# Nanobody mutants on the exposed strands of ribosomal protein bS6

A lone glutamate stands out on this target: an acidic side chain on a strand, with greasy and aromatic neighbours around it. A nanobody that covers this patch has to deal with the charge and the oily surface together.

The target is the small ribosomal subunit protein bS6 from Arcobacter. The binder is a nanobody, numbered here straight along its chain rather than by an antibody scheme.

Target sequence: MSKIKHYETMFILKPTLTEEETVAQIENIRAIIEKNGGEIAAFENVGIKELAYEIEKCKRGYYYVIYFRGNPSGIAEIERNYRINENLIRFIFIKYDSKKEVASWTKMSEEAAKKASK

Starting nanobody, the first baseline: QVQLVESGGGLVQAGGSLRLACIASGRTSSIEIMAWFRQAPGKEREFVAAIAVSFEKTYYGESVKGRFTISRDNAKNTVYLQMNRLKPEDTAVYFCAATTGRPWFSLRAEDFGFWGQGTQVTVSS

Folding the sequences together gives this model.
């Protein structure tokens, strides 16, 4: 497989996690992505937000976005690790393929990187 | 099973505005992304805008960015497309679409499993 694809993943961690536990979870998620051939381009801590609806008795959660590049062959394992993680109450992945889509991904990831530097 | 019903299309002069609505019904709690696509005669469906429902994050096609705004009414399972500064090239049938049940998507039409019947938007010069 020679083609690298561009991905965005968004996830919500349980609001009951401590700061230390949250850091550990983010490190674990980054490691899962990297172990499966992902190169992280940007990370955004969106913050604590109210959920659109209650999930598992949680009304709030810690929201994060990761932009990464990777080989499609590694994606199923990344998803599997997300799915078994009890501390992730919601997640999605979006793939960007076309030239126009990748340009949009690039702009969003650069904006995320600017926010993280502050 | 999800049903989507669009409304708000019509004829408008260039420079004008329209607001489309898409009401979702059925198993709406399973919806991950709601989106608008458009199709002009003889063209493929084009991505217009999307909202990742649980994350309240919005995405726009480059040709509409800055002019169109997608939003959602939390209470009504309704997604809106506010279309400002309309141009003749915005003339198309606008479709509401949704994805459910899987955490993996692209913003391409083939990844959306549920579709409305479409509403015509015509922008005259």
């Amino acid at each position: 497989m020679s083609k690298i694809k561009h991905y965005e993943t968004m996830f919500i961690l349980k609001p009951t996690l401590t700061e230390e536990e949250t850091v550990a979870q983010i490190e674990n998620i980054r490691a899962i992505i990297e172990k499966n051939g992902g190169e992280i381009a940007a990370f955004e801590n969106v913050g604590i937000k109210e959920l659109a609806y209650e999930i598992e008795k949680c009304k709030r959660g810690y929201y994060y976005v990761i932009y990464f590049r990777g080989n499609p062959s590694g994606i199923a394992e990344i998803e599997r690790n997300y799915r078994i993680n009890e501390n992730l109450i919601r997640f999605i992945f979006i793939k960007y393929d076309s030239k126009k889509e990748v340009a949009s991904w690039t702009k969003m990831s650069e904006e995320a990187a600017k926010k993280a530097s502050k | 099973q999800v049903q989507l019903v669009e409304s708000g299309g019509g004829l408008v002069q260039a420079g004008g505005s329209l607001r489309l609505a898409c009401i979702a019904s059925g198993r709406t709690s399973s919806i991950e992304i709601m989106a608008w696509f458009r199709q002009a005669p003889g063209k493929e469906r084009e991505f217009v805008a999307a909202i990742a429902v649980s994350f309240e994050k919005t995405y726009y096609g480059e040709s509409v960015k800055g002019r169109f705004t997608i939003s959602r009414d939390n209470a009504k399972n309704t997604v809106y497309l506010q279309m400002n500064r309309l141009k003749p090239e915005d003339t198309a049938v606008y479709f509401c679409a949704a994805t459910t049940g899987r955490p993996w998507f692209s913003l391409r039409a083939e990844d959306f499993g549920f579709w409305g019947q479409g509403t015509q938007v015509t922008v005259s010069s």

The glutamate is the target's E8. Close by are the target's M10 and Y67, I94 on another strand, and M108 on a helix. The strand running from R90 to Y96 forms much of the remaining surface, flanked by I75 and E79 on a helix.

In the starting model, the nanobody's CDR2 covers E8 and M10. K57 forms a salt bridge with E8, Y59 hydrogen-bonds to it, and F55 lies in a pocket lined by M10, F11, I12, F91 and I92. CDR3 runs along the R90–Y96 strand, with backbone hydrogen bonds from P103 and F105.

Nothing here was measured in a lab: the structures are computed, and each effect was called from a structure prediction model's interface score.

## 1. F55L + E56D

This mutant paired F55→L with E56→D, neighbours in CDR2, and its predicted effect was strongly negative. In the baseline, F55 filled the pocket between the target's M10 and F91. L55 still reached M10, I12, F91 and I92 but lost F11, Y63 and R90. E56 had only a marginal contact, and so did D56. Nearby, S54 lost its hydrogen bonds to Y63 and R90, and K57 lost its salt bridge with E8. A likely reason is that leucine, smaller and not aromatic, fills the pocket less well, though the pair was never separated. The baseline stayed as it was.

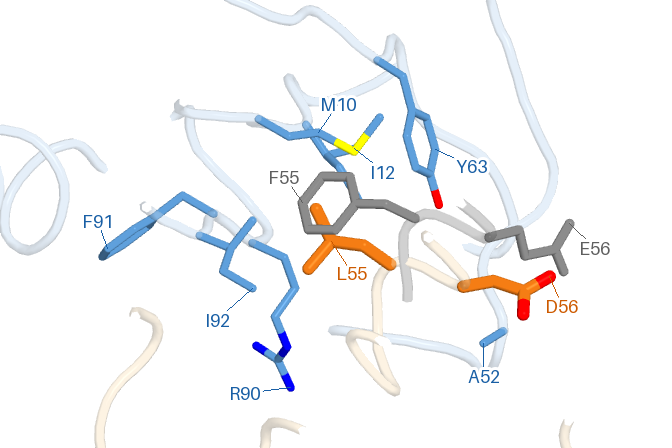
F55→L and E56→D in close-up, with the old side chains gray, the new ones orange and the target's residues, including M10, Y63, F91 and I92, blue. Here and below, any dashes link polar atoms that lie close in one sampled model; the description keeps to bonds found in a majority of the models.

## 2. I33V + K57G

I33→V in CDR1 came together with K57→G in CDR2, and predicted affinity decreased sharply. K57 had bridged to the target's E8, hydrogen-bonded to Y67 and lain against M10; G57 had no lasting contact with the target. I33 and V33 each touched the target only lightly. The whole binding pose also shifted, and F55 lost its contacts with F11 and F91. Glycine has no side chain to answer E8's charge, which probably hurt, but the shift and the second mutation blur the cause. The baseline was kept.

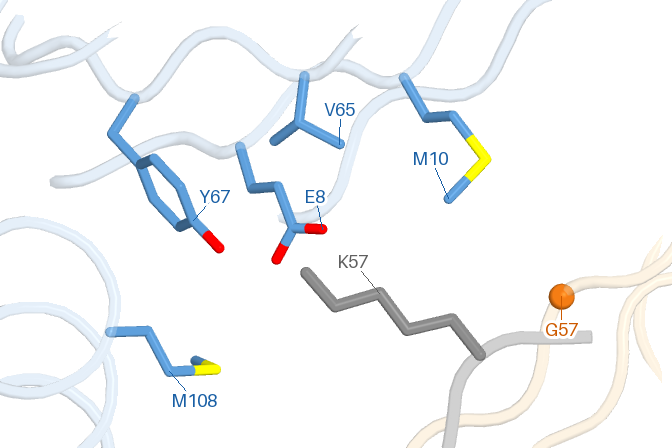
K57→G in close-up, with the target's E8, M10, V65, Y67 and M108.

## 3. A52V + W104I

Here A52→V in CDR2 joined W104→I in CDR3, and the mutant is expected to be a stronger binder, by a plain margin. A52 had barely met the target's M10 and I92, whereas V52 packed against both. W104 had spread over Y7, I75, E79 and F93 and hydrogen-bonded to E79; I104 kept only I75 and F93. Valine's extra bulk on an oily patch may have helped, and tryptophan's wider reach was evidently not essential in this pairing. The two mutations were not tested apart, so neither gets the credit. Both were carried forward in the new baseline.

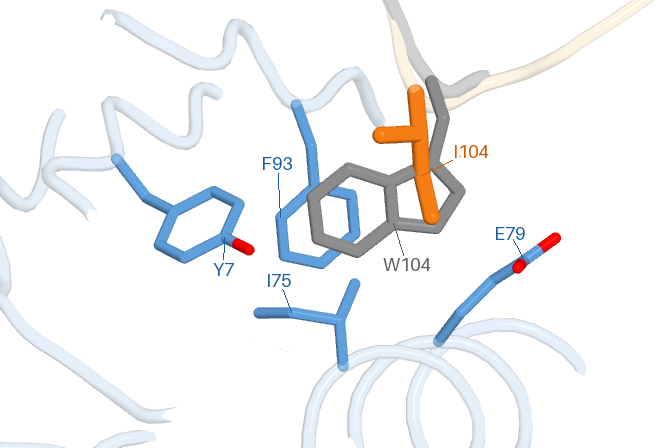
W104→I in close-up, with the target's Y7, I75, E79 and F93.

## 4. Y59F + F105L

Y59→F in CDR2 and F105→L in CDR3 were made together on the new baseline, and the predicted effect was strongly negative. F59 still packed on the target's I94 and M108 but lost the hydrogen bond to E8. L105 kept both its packing on I92 and its backbone hydrogen bonds to F93 and K95. Phenylalanine is tyrosine without the hydroxyl, so the missing partner for E8 is a plausible cause, though F105→L may have contributed. Neither mutation was carried forward.

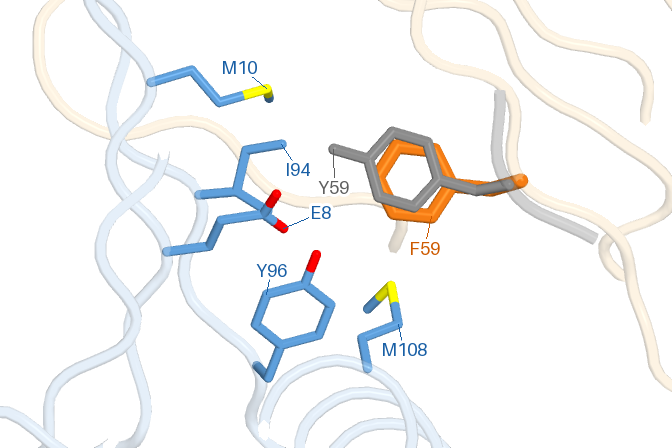
Y59→F in close-up, with the target's E8, M10, I94, Y96 and M108.

## 5. Y59W

With Y59→W alone, the mutant is expected to be a much weaker binder. W59 remained aromatic and still packed on the target's I94, but it turned to Y96 for a hydrogen bond and left E8 and M108. V52 also lost its packing on M10. Tryptophan is larger than tyrosine and here did not replace the polar contact with E8, which may explain the drop. The baseline did not change.

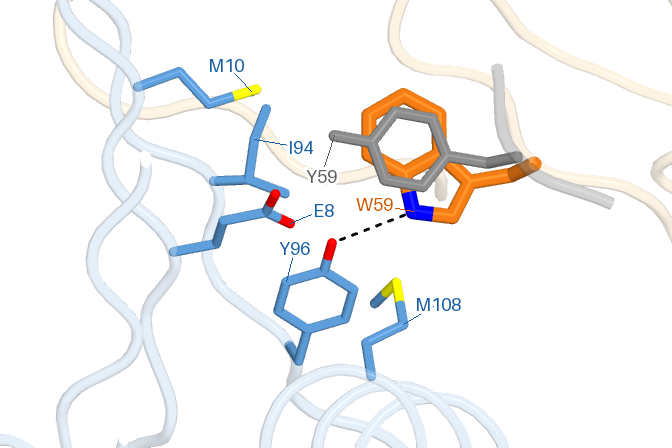
Y59→W in close-up, with the target's E8, M10, I94, Y96 and M108.

## 6. Y59R

Y59→R put a positive charge at the same position, and predicted affinity again fell sharply. R59 did form a salt bridge with the target's E8, hydrogen-bonded to Y96 and kept M108, but the packing on I94 was gone. Meanwhile K57 lost both its salt bridge with E8 and its hydrogen bond to Y67. Two positive side chains so near one glutamate probably compete for it, so the new bridge came at the cost of the old one. The baseline stood.

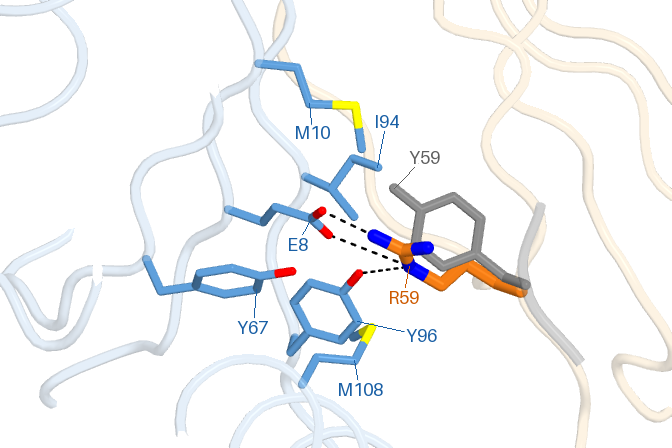
Y59→R in close-up, with the target's E8, M10, Y67, I94, Y96 and M108.

## 7. P103M

P103→M changed the CDR3 residue beside the target's F91, and the predicted effect was negative. P103 had packed on E79 and F91 while its backbone bonded to that of F93. M103 kept F91 and the backbone bond but lost E79. A longer, more flexible side chain may simply sit less comfortably here; the contacts show only a small loss. P103 stayed in the baseline.

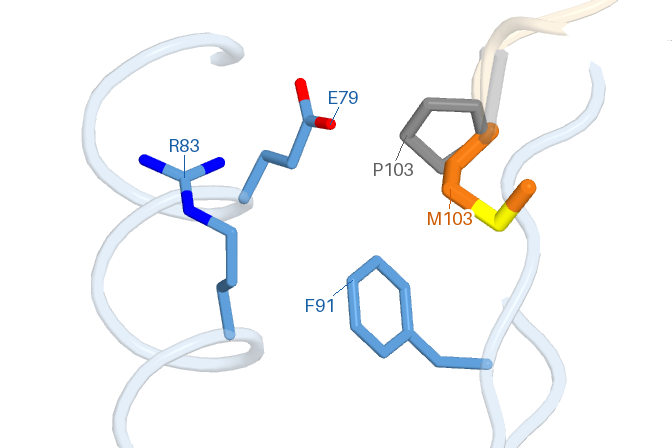
P103→M in close-up, with the target's E79, R83 and F91.

## 8. K57Y + P103I

K57→Y and P103→I were combined, and the mutant is expected to be a far weaker binder. Y57 still packed on the target's M10 but gave up the salt bridge with E8 and the hydrogen bond to Y67. I103 kept all of proline's contacts and added F93. Since the contacts at 103 grew, the loss of positive charge opposite E8 is the likelier problem, although the pair leaves this unproven. The baseline was unchanged.

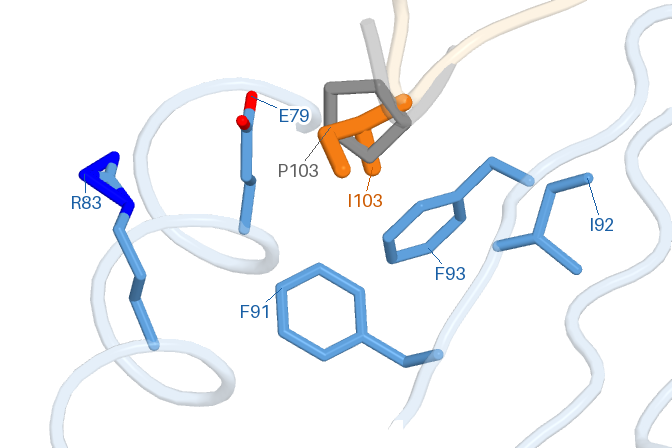
P103→I in close-up, with the target's E79, R83, F91, I92 and F93.

## 9. I104V

I104→V trimmed the CDR3 side chain brought in earlier, and predicted affinity was essentially unchanged. I104 had packed on the target's I75 and F93; V104 kept only F93. Both side chains are branched and oily, which may be why the swap cost so little. I104 remained in the baseline.

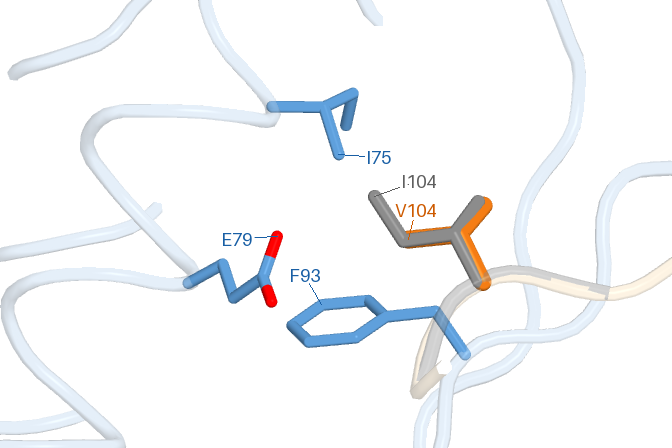
I104→V in close-up, with the target's I75, E79 and F93.

## 10. V53W

V53→W placed a large ring in CDR2, and predicted affinity decreased. The nanobody's V53 had packed on the target's Y53, while W53 lost that contact and only grazed A52. The nearby E56 let go of A52 as well. The ring is probably too bulky to settle against this loop. V53 was retained.

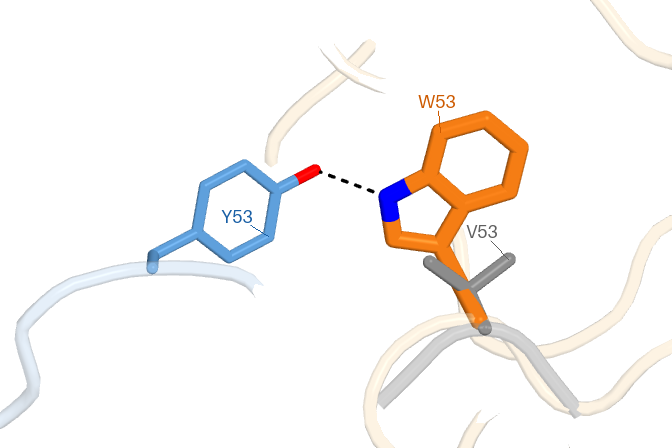
V53→W in close-up, with the target's Y53.

## 11. Y59K

Y59→K is expected to make a much weaker binder. K59 formed a salt bridge with the target's E8 but lost the packing on I94 and M108. Farther away, R108 lost its salt bridge with E101. Charge alone probably cannot stand in for an aromatic ring that also covers the oily neighbours. Y59 stayed.

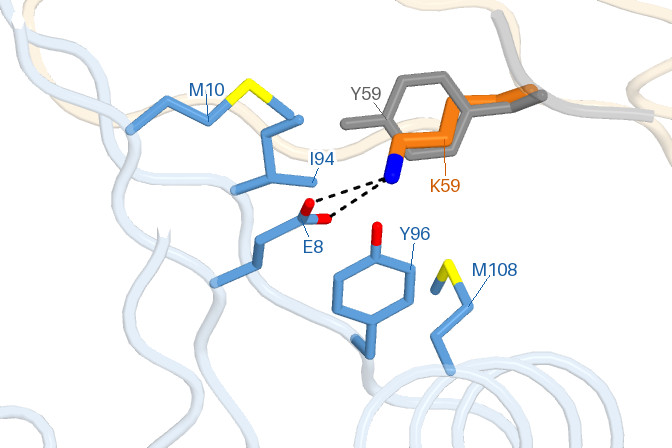
Y59→K in close-up, with the target's E8, M10, I94, Y96 and M108.

## 12. K57N + L107I

K57→N was joined by L107→I in CDR3, and the predicted effect was strongly negative. N57 still packed on the target's M10 but lost the salt bridge with E8 and the hydrogen bond to Y67. Position 107 made only slight contact before and after. R108 also lost its salt bridge with E101. Asparagine is polar but uncharged, so it probably cannot balance E8 as lysine does, with the usual caution about a paired change. The baseline held.

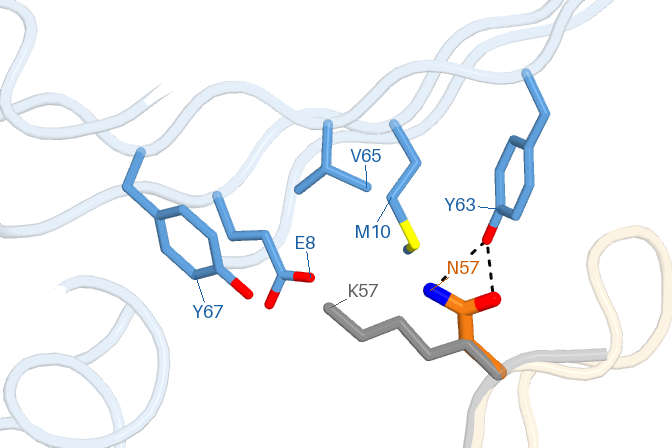
K57→N in close-up, with the target's E8, M10, Y63, V65 and Y67.

## 13. S54D

S54→D left predicted affinity about level. S54 had hydrogen-bonded to the target's R90 and packed on Y53 and R90. D54 gained a salt bridge with R90 and hydrogen bonds to Y53 and Y63, the latter through its backbone. However, P103 lost its packing on F91 and its backbone bond to F93. Those losses may have offset the new charge pairing. S54 was kept.

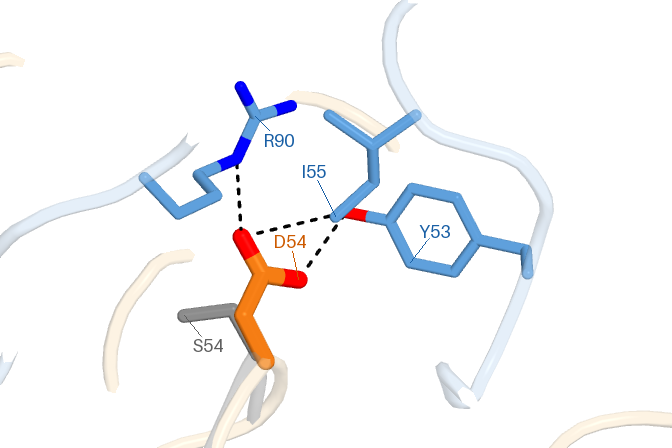
S54→D in close-up, with the target's Y53, I55 and R90.

## 14. S54I + F105G

S54→I and F105→G were made together, with almost no predicted effect. I54 packed on the target's A52, Y53, I55 and R90, but the side-chain hydrogen bond to R90 was gone. G105 lost the packing on I92 and kept its backbone bonds to F93 and K95. Those surviving bonds may be much of what position 105 provides, though a gain at 54 could be masking a loss. Neither mutation entered the baseline.

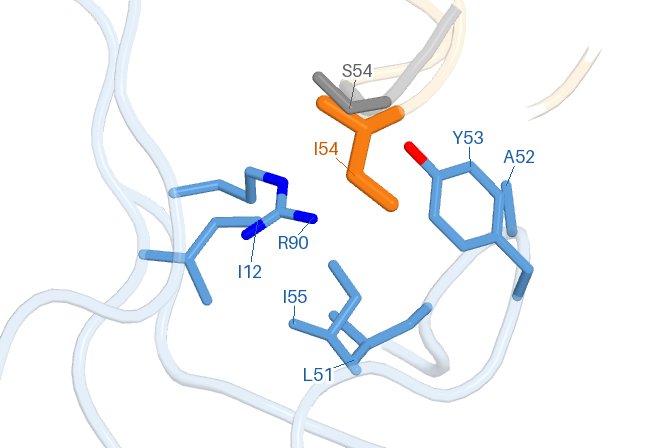
S54→I in close-up, with the target's I12, L51, A52, Y53, I55 and R90.

## 15. P103G

P103→G removed the side chain beside the target's F91, and predicted affinity increased by a plain margin. G103 lost the packing on E79 and F91 but kept the backbone bond to F93. E32, in CDR1, now packed on I92, while R102 came near R90, a pairing of like charges. The small, flexible glycine may let the loop settle better, though the contacts do not prove it. The mutation was carried forward.

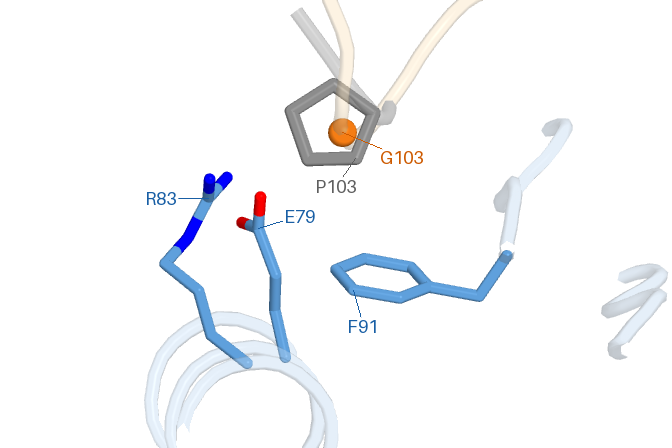
P103→G in close-up, with the target's E79, R83 and F91.

## The best design

The overall best is the starting nanobody with A52→V, W104→I and P103→G. It is predicted to be a far stronger binder than the start, and its modelled interface is confident.

Final nanobody: QVQLVESGGGLVQAGGSLRLACIASGRTSSIEIMAWFRQAPGKEREFVAAIVVSFEKTYYGESVKGRFTISRDNAKNTVYLQMNRLKPEDTAVYFCAATTGRGIFSLRAEDFGFWGQGTQVTVSS

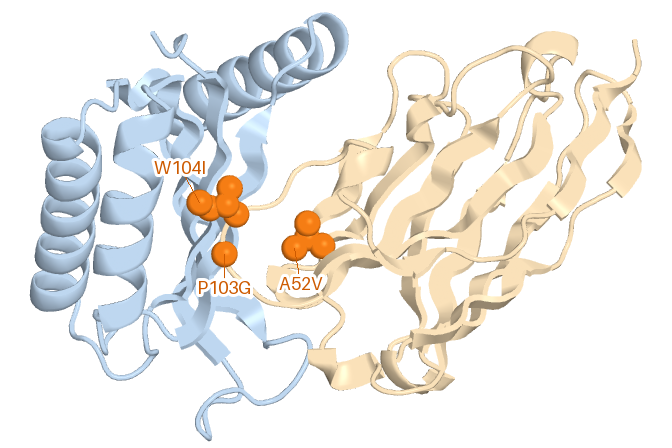
The whole final complex, with the target pale blue, the nanobody pale orange and the side chains that differ from the start as orange spheres.

## What this target wants from a binder

The predictions favor a CDR2 that meets E8 with both charge and an aromatic ring. Y59 is the clearest case: W, R and K each failed alone, and F failed in a pair. The position seems to need a ring that packs on I94 and M108 and a polar group for E8. At 57, lysine is favored; G, Y and N all lost the bridge to E8 and fared far worse, but always alongside another mutation.

The pocket around M10, F91 and I92 appears to suit a large aromatic side chain at 55, with the same doubt about a paired change. Valine at 52 and isoleucine at 104 arrived together in a better design, and valine also serves at 104. At 53, avoid tryptophan.

Along the strand, keep the backbone bonds to F93 and K95. Position 103 favors glycine over proline, and methionine did worse than proline. Position 54 is tolerant: aspartate changed little, as did isoleucine in a pair.